# A minibinder against 5-formyltetrahydrofolate cyclo-ligase, mutation by mutation

Let us begin with the surface the binder covered: a run of strand and loop, with neighbouring loops and a helix bearing arginines. It belongs to 5-formyltetrahydrofolate cyclo-ligase from Azospirillaceae. Every structure and binding outcome here came from computational prediction, and none was measured at the bench.

The target: MTAASSRTHDASLVPAAATGPDPVAPHPSAEEAARAAKKSVRTSARRVRAALELDRAAASKALADNFLDTLPKITDGLAPVGLTVAFYWPVGDEIDPRPLMHRAVATGIKGALPVCQAKGLPLLFRRWWPGTLLSPDIMGVPAPMEEAAPGGGAVVPDVVLVPLLAFDRRGRRLGYGAGFYDRTLAQLRRERAIQAVGIAFADQELDKVPCDAHDQALDWIVTERYAVRAGQRPKR

The starting binder, 71 residues long: MTEKERQKLFEKSVKSIYRFAELEVENGDITTQEEYDQALKERLEKLEKIMKEGTLQDLMDFFNDLFKKYF

Structure prediction before any mutation:
């Protein structure tokens, strides 16, 4: 009897318990349809992003220009000194924000990077500066080591840069499917005013991104070609 | 990096390899037990070599290559 191994059931590897009859299931087809639509669009969006024919290094430099030029509007005029911005470390075909990160910190911005703690939890943010030692988090993404800073370096950002597969002008976004940024933005927005800024190549824009009631919208979108305030509802 | 820090990093890296394989099963990218076992074996062997002979950058490159199809 391997009941001790039963606690691996959080990865649908415990089929018997998951197959029990469900006497009540409110509107499961709508959520199933949304999930299927998102999965299909994720597949095509990854293919489009990977196939982009552009100078990616030039795009990263232009992204940095556009973000830093727009930042005063994003923060309603707050000075960079004392501002904490959570960047992301580029993985796969994501637009590379590292030129932006270095330039931002050089203006006095306090940098941070996300750390994936565990499936189902919001992201933690740790202080980052050029030279910070990094190691993979639980999702394999480079993240600041806890030992790199006194007190572990945990911070709460004012501005969060959000990587994505697709976005639209209303601030909807399609993430990678694990829900980390949705949970994280929901938590942060309950506790304080923050700005969520989608970071992408311009050609990742869609007319309409599939969404559901749990998705957290972007406040701004910044690409190598433009920066725009998302047309989302004012109250979040 | 101390030996204690290196062991902690190794243990975290093993968990990430298993989590990735479980994601591949959930997404339908791995569909047989043989594929699962072979993927784990290859990745764990490469991880051990990196931990013995490689650098932190080698480790980050390893995970970047592994996870890039989901980002």
């Amino acid at each position: 009897m391997t009941a001790a191994s039963s606690r691996t059931h959080d990865a649908s590897l415990v089929p018997a318990a998951a197959t029990g009859p469900d006497p009540v299931a409110p509107h499961p087809s709508a959520e199933e349809a949304a999930r299927a639509a998102k999965k299909s669009v994720r597949t095509s969006a990854r293919r489009v992003r990977a196939a982009l024919e552009l100078d990616r290094a030039a795009a990263s430099k232009a992204l940095a220009d556009n973000f830093l030029d727009t930042l005063p509007k994003i923060t309603d005029g707050l000075a960079p000194v004392g501002l904490t911005v959570a960047f992301y470390w580029p993985v796969g075909d994501e637009i590379d924000p590292r030129p932006l990160m270095h330039r931002a910190v050089a203006t006095g911005i306090k940098g941070a990077l996300p750390v994936c703690q565990a499936k189902g939890l919001p992201l933690l943010f740790r202080r980052w500066w050029p030279g910070t030692l990094l190691s993979p988090d639980i999702m394999g993404v480079p993240a600041p080591m806890e030992e790199a800073a006194p007190g572990g370096g945990a911070v709460v950002p004012d501005v969060v840069l959000v990587p994505l597969l697709a976005f639209d002008r209303r601030g909807r976004r399609l993430g990678y499917g694990a829900g980390f940024y949705d949970r994280t933005l929901a938590q942060l927005r309950r506790e304080r005013a923050i700005q969520a800024v989608g970071i992408a190549f311009a050609d990742q824009e869609l007319d309409k991104v599939p969404c559901d009631a749990h998705d957290q919208a972007l406040d701004w979108i910044v690409t190598e070609r433009y920066a725009v305030r998302a047309g989302q509802r004012p109250k979040r | 990096m101390t030996e204690k820090e290196r062991q902690k990093l190794f243990e975290k890296s093993v968990k990430s390899i298993y989590r990735f394989a479980e994601l591949e099963v959930e997404n339908g990218d791995i569909t047989t037990q043989e594929e699962y076992d072979q993927a784990l074996k290859e990745r764990l062997e490469k991880l051990e070599k990196i931990m013995k002979e490689g650098t932190l950058q080698d480790l980050m490159d390893f995970f970047n290559d592994l996870f890039k199809k989901y980002f």

The binder's first helix lay against target D137, I138 and M139, and also reached K119 and E147. Its third helix covered the target from L134 to P142, and its terminal F71 sat among target V91, V141 and Y176. This design was our first incumbent, the best so far. Each candidate was built from the incumbent and compared with it.

## M60L

The M60L candidate's affinity was estimated to be close to the incumbent's. In the third helix, methionine had rested on target L134 and P142; leucine, also hydrophobic, met S135, P136 and P142. The pose shifted, bringing binder L9 onto target P136 and breaking the salt bridge from binder K8 to target E147. Gains and losses may have cancelled, and M60 stayed.

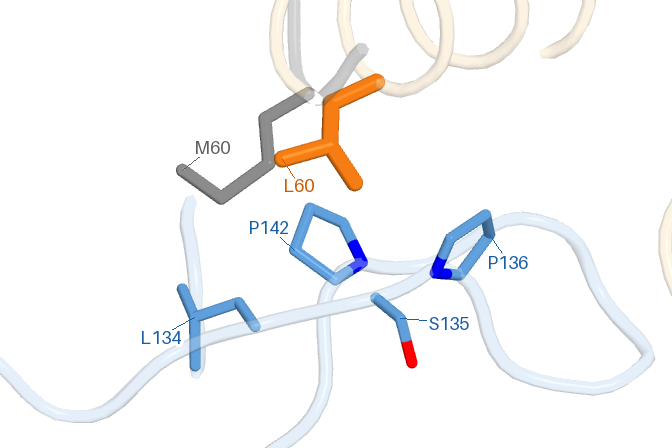
M60L beside target L134, S135, P136 and P142, with the old side chain gray, the new one orange and target residues blue. These views use one predicted model apiece and draw its polar contacts as dashes; the text counts only contacts that most of the models share.

## F63M/F71L

Taken as a pair, F63M/F71L was predicted to bind less tightly than the incumbent. Binder F63 had covered target P136 and G140, while F71 had nestled against target V91, V141 and Y176. The candidate could not be placed reliably, so we had no new contacts to read. Losing both rings may have mattered, but neither mutation was isolated, and neither was kept.

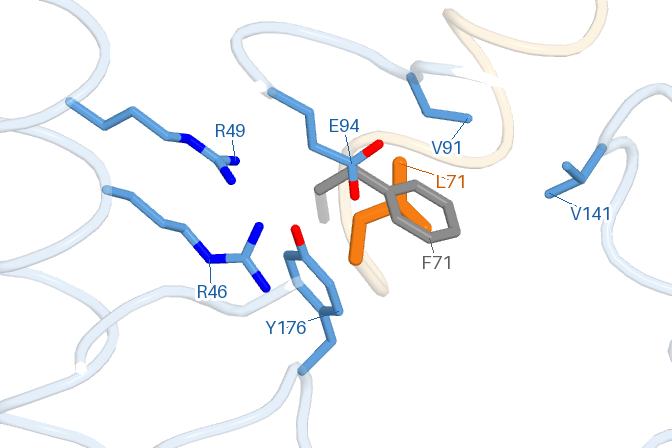
F71L among target R46, R49, V91, E94, V141 and Y176.

## K8I

What K8I produced was far tighter predicted binding. The first-helix lysine had formed a salt bridge with target E147; isoleucine instead lay against both M145 and E147. Nearby, binder E5 reached target L133 and binder L9 reached target S135, although binder S16 lost a hydrogen bond to the backbone of target I138. An exposed salt bridge competes with water, so nonpolar contact was plausibly worth more here. K8I became the incumbent.

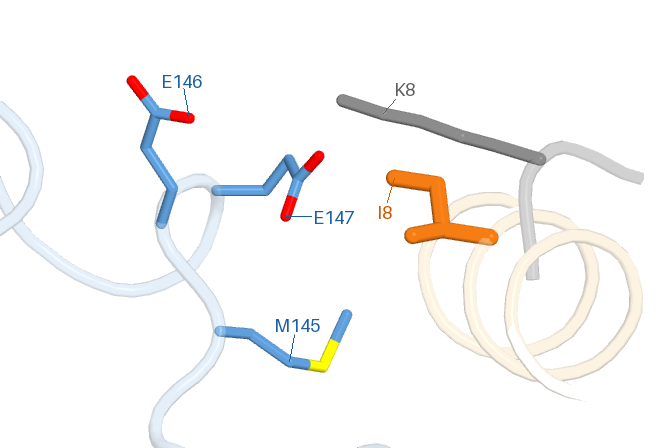
K8I beside target M145, E146 and E147.

## F71V

At the binder's tip, F71V greatly weakened modelled binding. The incumbent's ring had touched target V91, M139, V141 and Y176. Valine kept V91 and Y176 and picked up target M1 and E94, but let go of M139 and V141. Its backbone still hydrogen-bonded to target R49, and now to R46. This particular incumbent seemed to depend on the ring's reach, and F71 stayed.

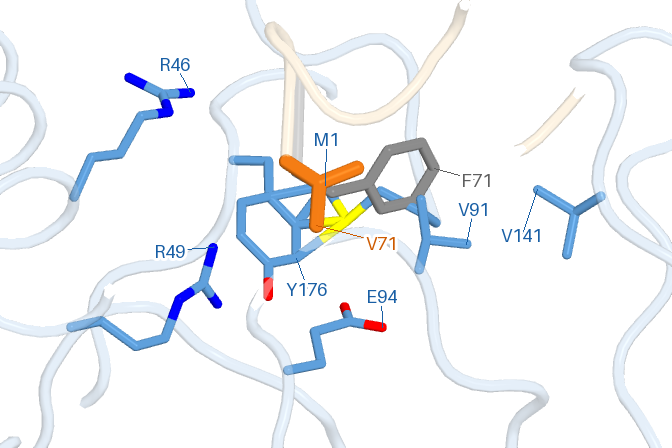
F71V with target M1, R46, R49, V91, E94, V141 and Y176.

## L9H

The L9H candidate's affinity was estimated to be far below the incumbent's. Leucine, in the first helix, had leaned on target S135; with histidine, no dependable binding arrangement emerged. A polar ring may have been a poor substitute for an aliphatic side chain here, and the mutation was dropped.

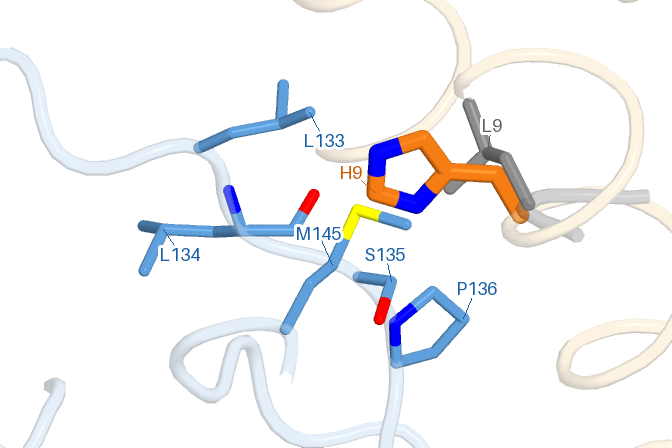
L9H laid onto the earlier design's pose, near target L133, L134, S135, P136 and M145.

## R19V/F67Y

Together, R19V/F67Y was expected to bind much less tightly than the incumbent. Binder R19 had touched target I138 while sitting near the like charge of K119, and binder F67 had covered target M139 and G140. The new pose was too uncertain to say whether the short valine, the added hydroxyl or both were responsible. The incumbent stood.

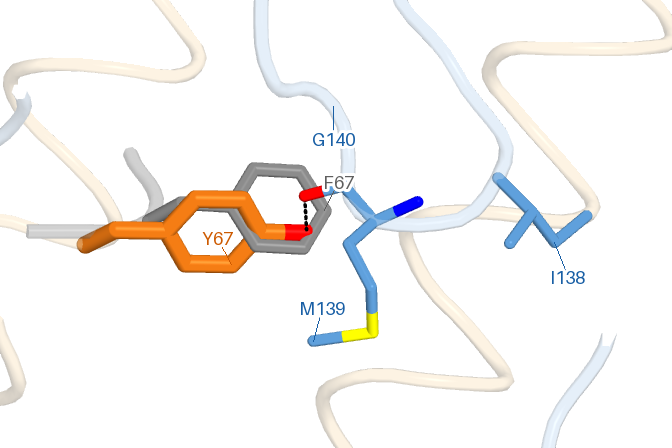
F67Y beside target I138, M139 and G140.

## M60F/F63L

What M60F/F63L produced was tighter computed binding. In the incumbent, M60 had touched only target P142, whereas phenylalanine spread across L134, S135, P136 and P142. One helical turn along, leucine preserved F63's contacts with target P136 and G140, and binder K12 also settled onto P136. Broader coverage of the strand was a plausible explanation, though the credit belonged to the pair. Both mutations were carried forward.

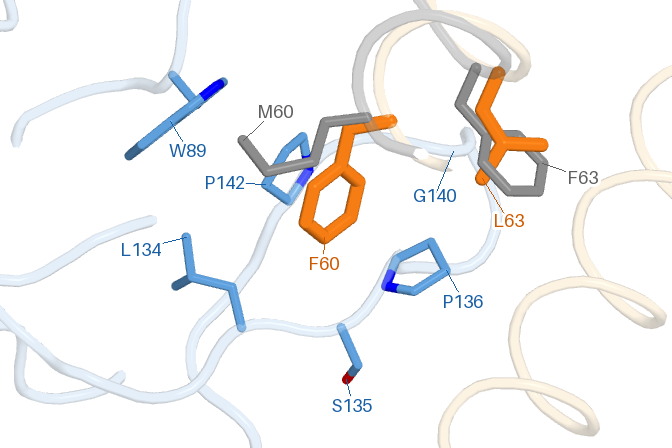
M60F/F63L with target W89, L134, S135, P136, G140 and P142.

## L23M/N27A/F67L

Spanning the first and third helices, L23M/N27A/F67L sharply weakened predicted binding. Binder position 23 touched target M139 before and after, and position 27 had no lasting contact either way. Leucine at 67 kept target M139 and G140 and added V91 and V141. Around it, however, binder L63, K68 and F71 lost target G140, G92 and M139, respectively. That suggested a less well seated third helix, and the candidate was set aside.

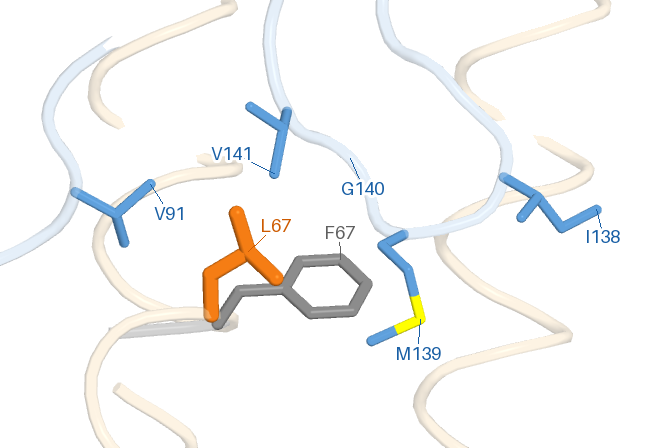
F67L among target V91, I138, M139, G140 and V141.

## R19F/F71V

The affinity of R19F/F71V was estimated to be much lower than the incumbent's. Phenylalanine at 19 removed the positive charge near target K119 and added contact with M139. Valine at 71 again gave up target M139 and V141, while binder E5 and I8 slipped off target L133 and E147. Any relief of repulsion was apparently outweighed, although we could not divide the blame. Neither mutation was retained.

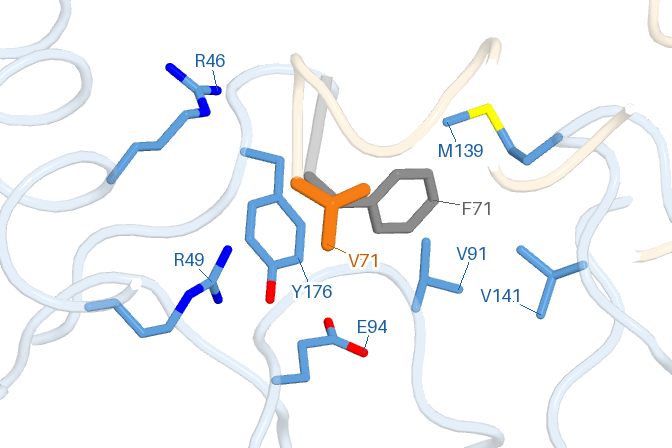
F71V near target R46, R49, V91, E94, M139, V141 and Y176.

## F67L

Taken alone, F67L was predicted to bind far less tightly than the incumbent. Leucine kept target G140 and gained V91 and V141, but lost M139. Once more, binder L63 left target G140 and binder F71 left target M139. The flat ring may have helped seat its neighbours as well as itself. This mutation could have accounted for the earlier triple's result, and F67 remained.

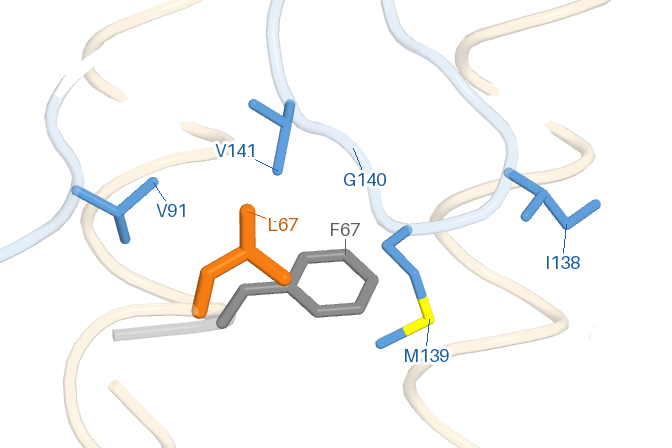
F67L beside target V91, I138, M139, G140 and V141.

## L23M

What L23M produced was essentially unaltered predicted binding. Leucine and methionine both rested on target M139, suggesting that either hydrophobic chain would serve. A salt bridge appeared between binder K12 and target E147 without evident benefit. The incumbent kept L23.

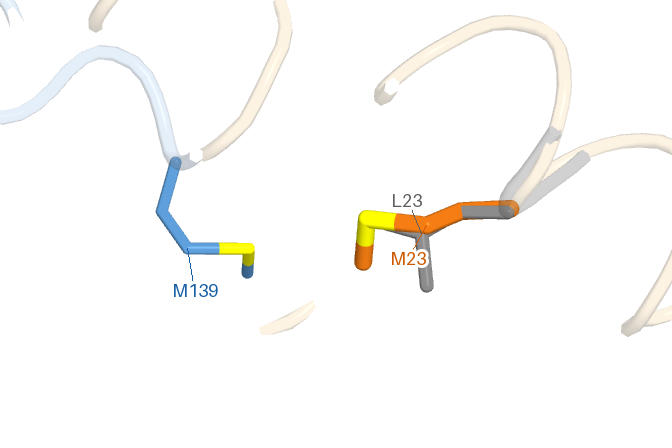
L23M next to target M139.

## L9I/R19M/F20I

In the binder's first helix, L9I/R19M/F20I strengthened modelled binding. Isoleucine at 9 kept target S135 and added M145. Methionine at 19 kept arginine's contacts with target K119 and I138 without its charge, and position 20 had no persistent contact before or after. Binder S16 traded a hydrogen bond to the backbone of target D137 for contact with I138. More nonpolar contact and less repulsion could both have helped, but no mutation was isolated. All three entered the incumbent.

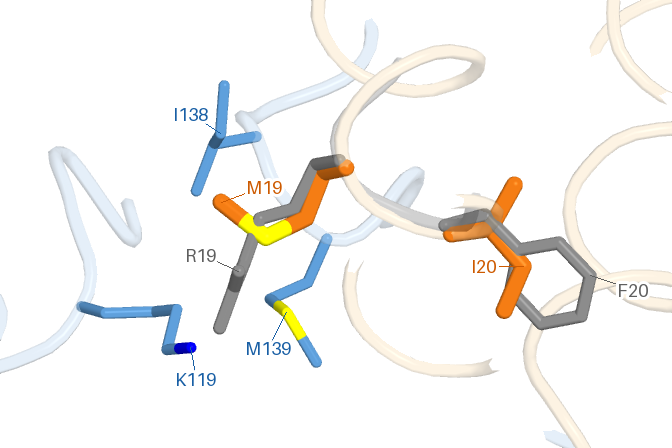
R19M/F20I with target K119, I138 and M139.

## Q7E/F71V

The affinity of Q7E/F71V was estimated to be close to the incumbent's. Binder position 7 made no stable contact as either residue. Valine at 71 kept the backbone hydrogen bonds to target R46 and R49 and again exchanged M139 and V141 for E94.

Why was a previously costly mutation tolerated? Binder M19 now reached target M139, and binder F67 reached V141 while leaving G140, perhaps covering what the ring had vacated. A contribution from Q7E could not be excluded. The incumbent was unchanged.

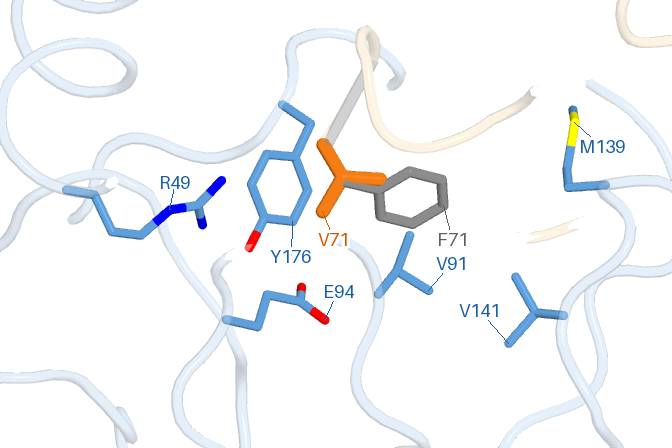
F71V among target R49, V91, E94, M139, V141 and Y176.

## E5V

On its own, E5V was expected to bind about as tightly as the incumbent. Early in the first helix, glutamate and valine both lay against target L133 and M145. The charge seemed to matter little, and E5 stayed.

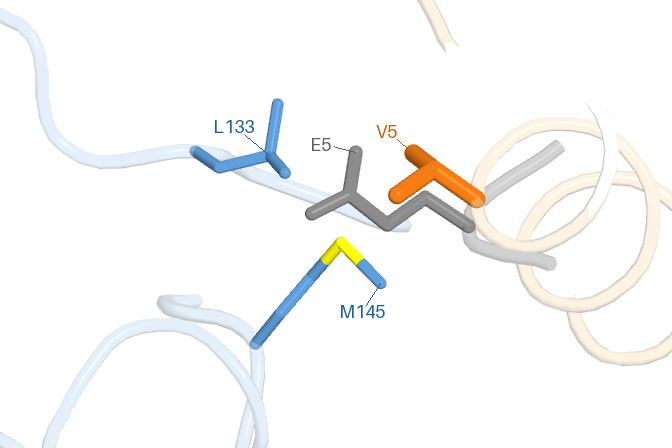
E5V beside target L133 and M145.

## L63S/F67Y

What L63S/F67Y produced was far weaker predicted binding. Leucine had covered target P136 and G140, whereas serine only grazed G140. Tyrosine kept target M139 and G140, added V91 and V141, and hydrogen-bonded to the G140 backbone. Elsewhere, binder F71 lost its backbone hydrogen bond to target R46. Lost hydrophobic cover at 63 was a plausible cause, but tyrosine was never tried alone and may have contributed. Neither mutation was kept.

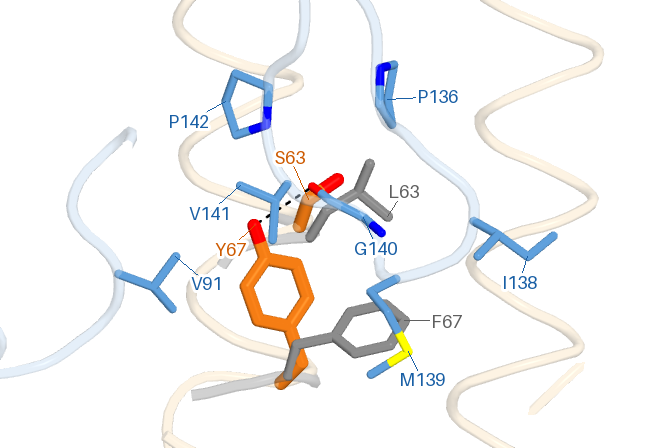
L63S/F67Y with target V91, P136, I138, M139, G140, V141 and P142.

## K8I/L9I/R19M/F20I/M60F/F63L

The best design overall carried these six mutations and was predicted, with a confidently modelled interface, to bind far more tightly than the start.

Its sequence: MTEKERQIIFEKSVKSIYMIAELEVENGDITTQEEYDQALKERLEKLEKIMKEGTLQDLFDFLNDLFKKYF

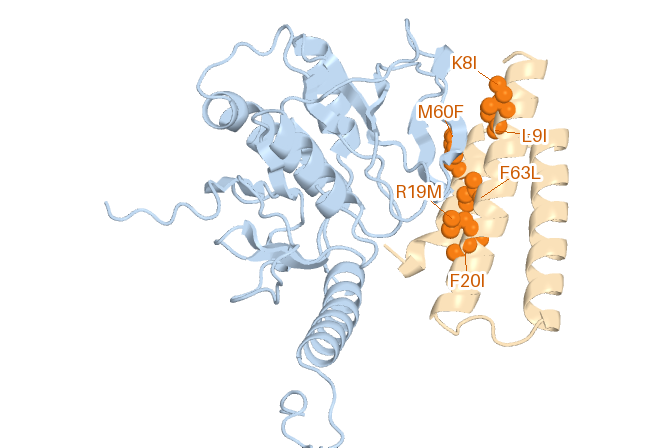
The final complex, with the target pale blue, the binder pale orange and side chains that differ from the start as orange spheres.

So what did this target want? Along the binder's first helix, the predictions favored aliphatic side chains at 8 and 9, facing target M145, E147 and S135, with isoleucine at 8 the clearest single gain. Uncharged methionine at 19, beside target K119 and I138, was favored as part of a group, though removing that charge did not guarantee improvement. Position 23 accepted leucine or methionine, and position 5 glutamate or valine.

Along the third helix, they favored phenylalanine at 60 paired with leucine at 63 over the strand around target P136, and phenylalanine at 67 over target M139 and G140. At 71, the backbone engaged target R46 and R49, and phenylalanine was the safer side chain; valine was tolerated only in a candidate where other residues covered target M139 and V141.

The predictions argued against histidine at 9, leucine at 67 and, less separably, serine at 63 or tyrosine at 67. Above all, they favored well-fitted nonpolar cover of the target from L134 to M145, for which an extra salt bridge or hydrogen bond was no dependable substitute.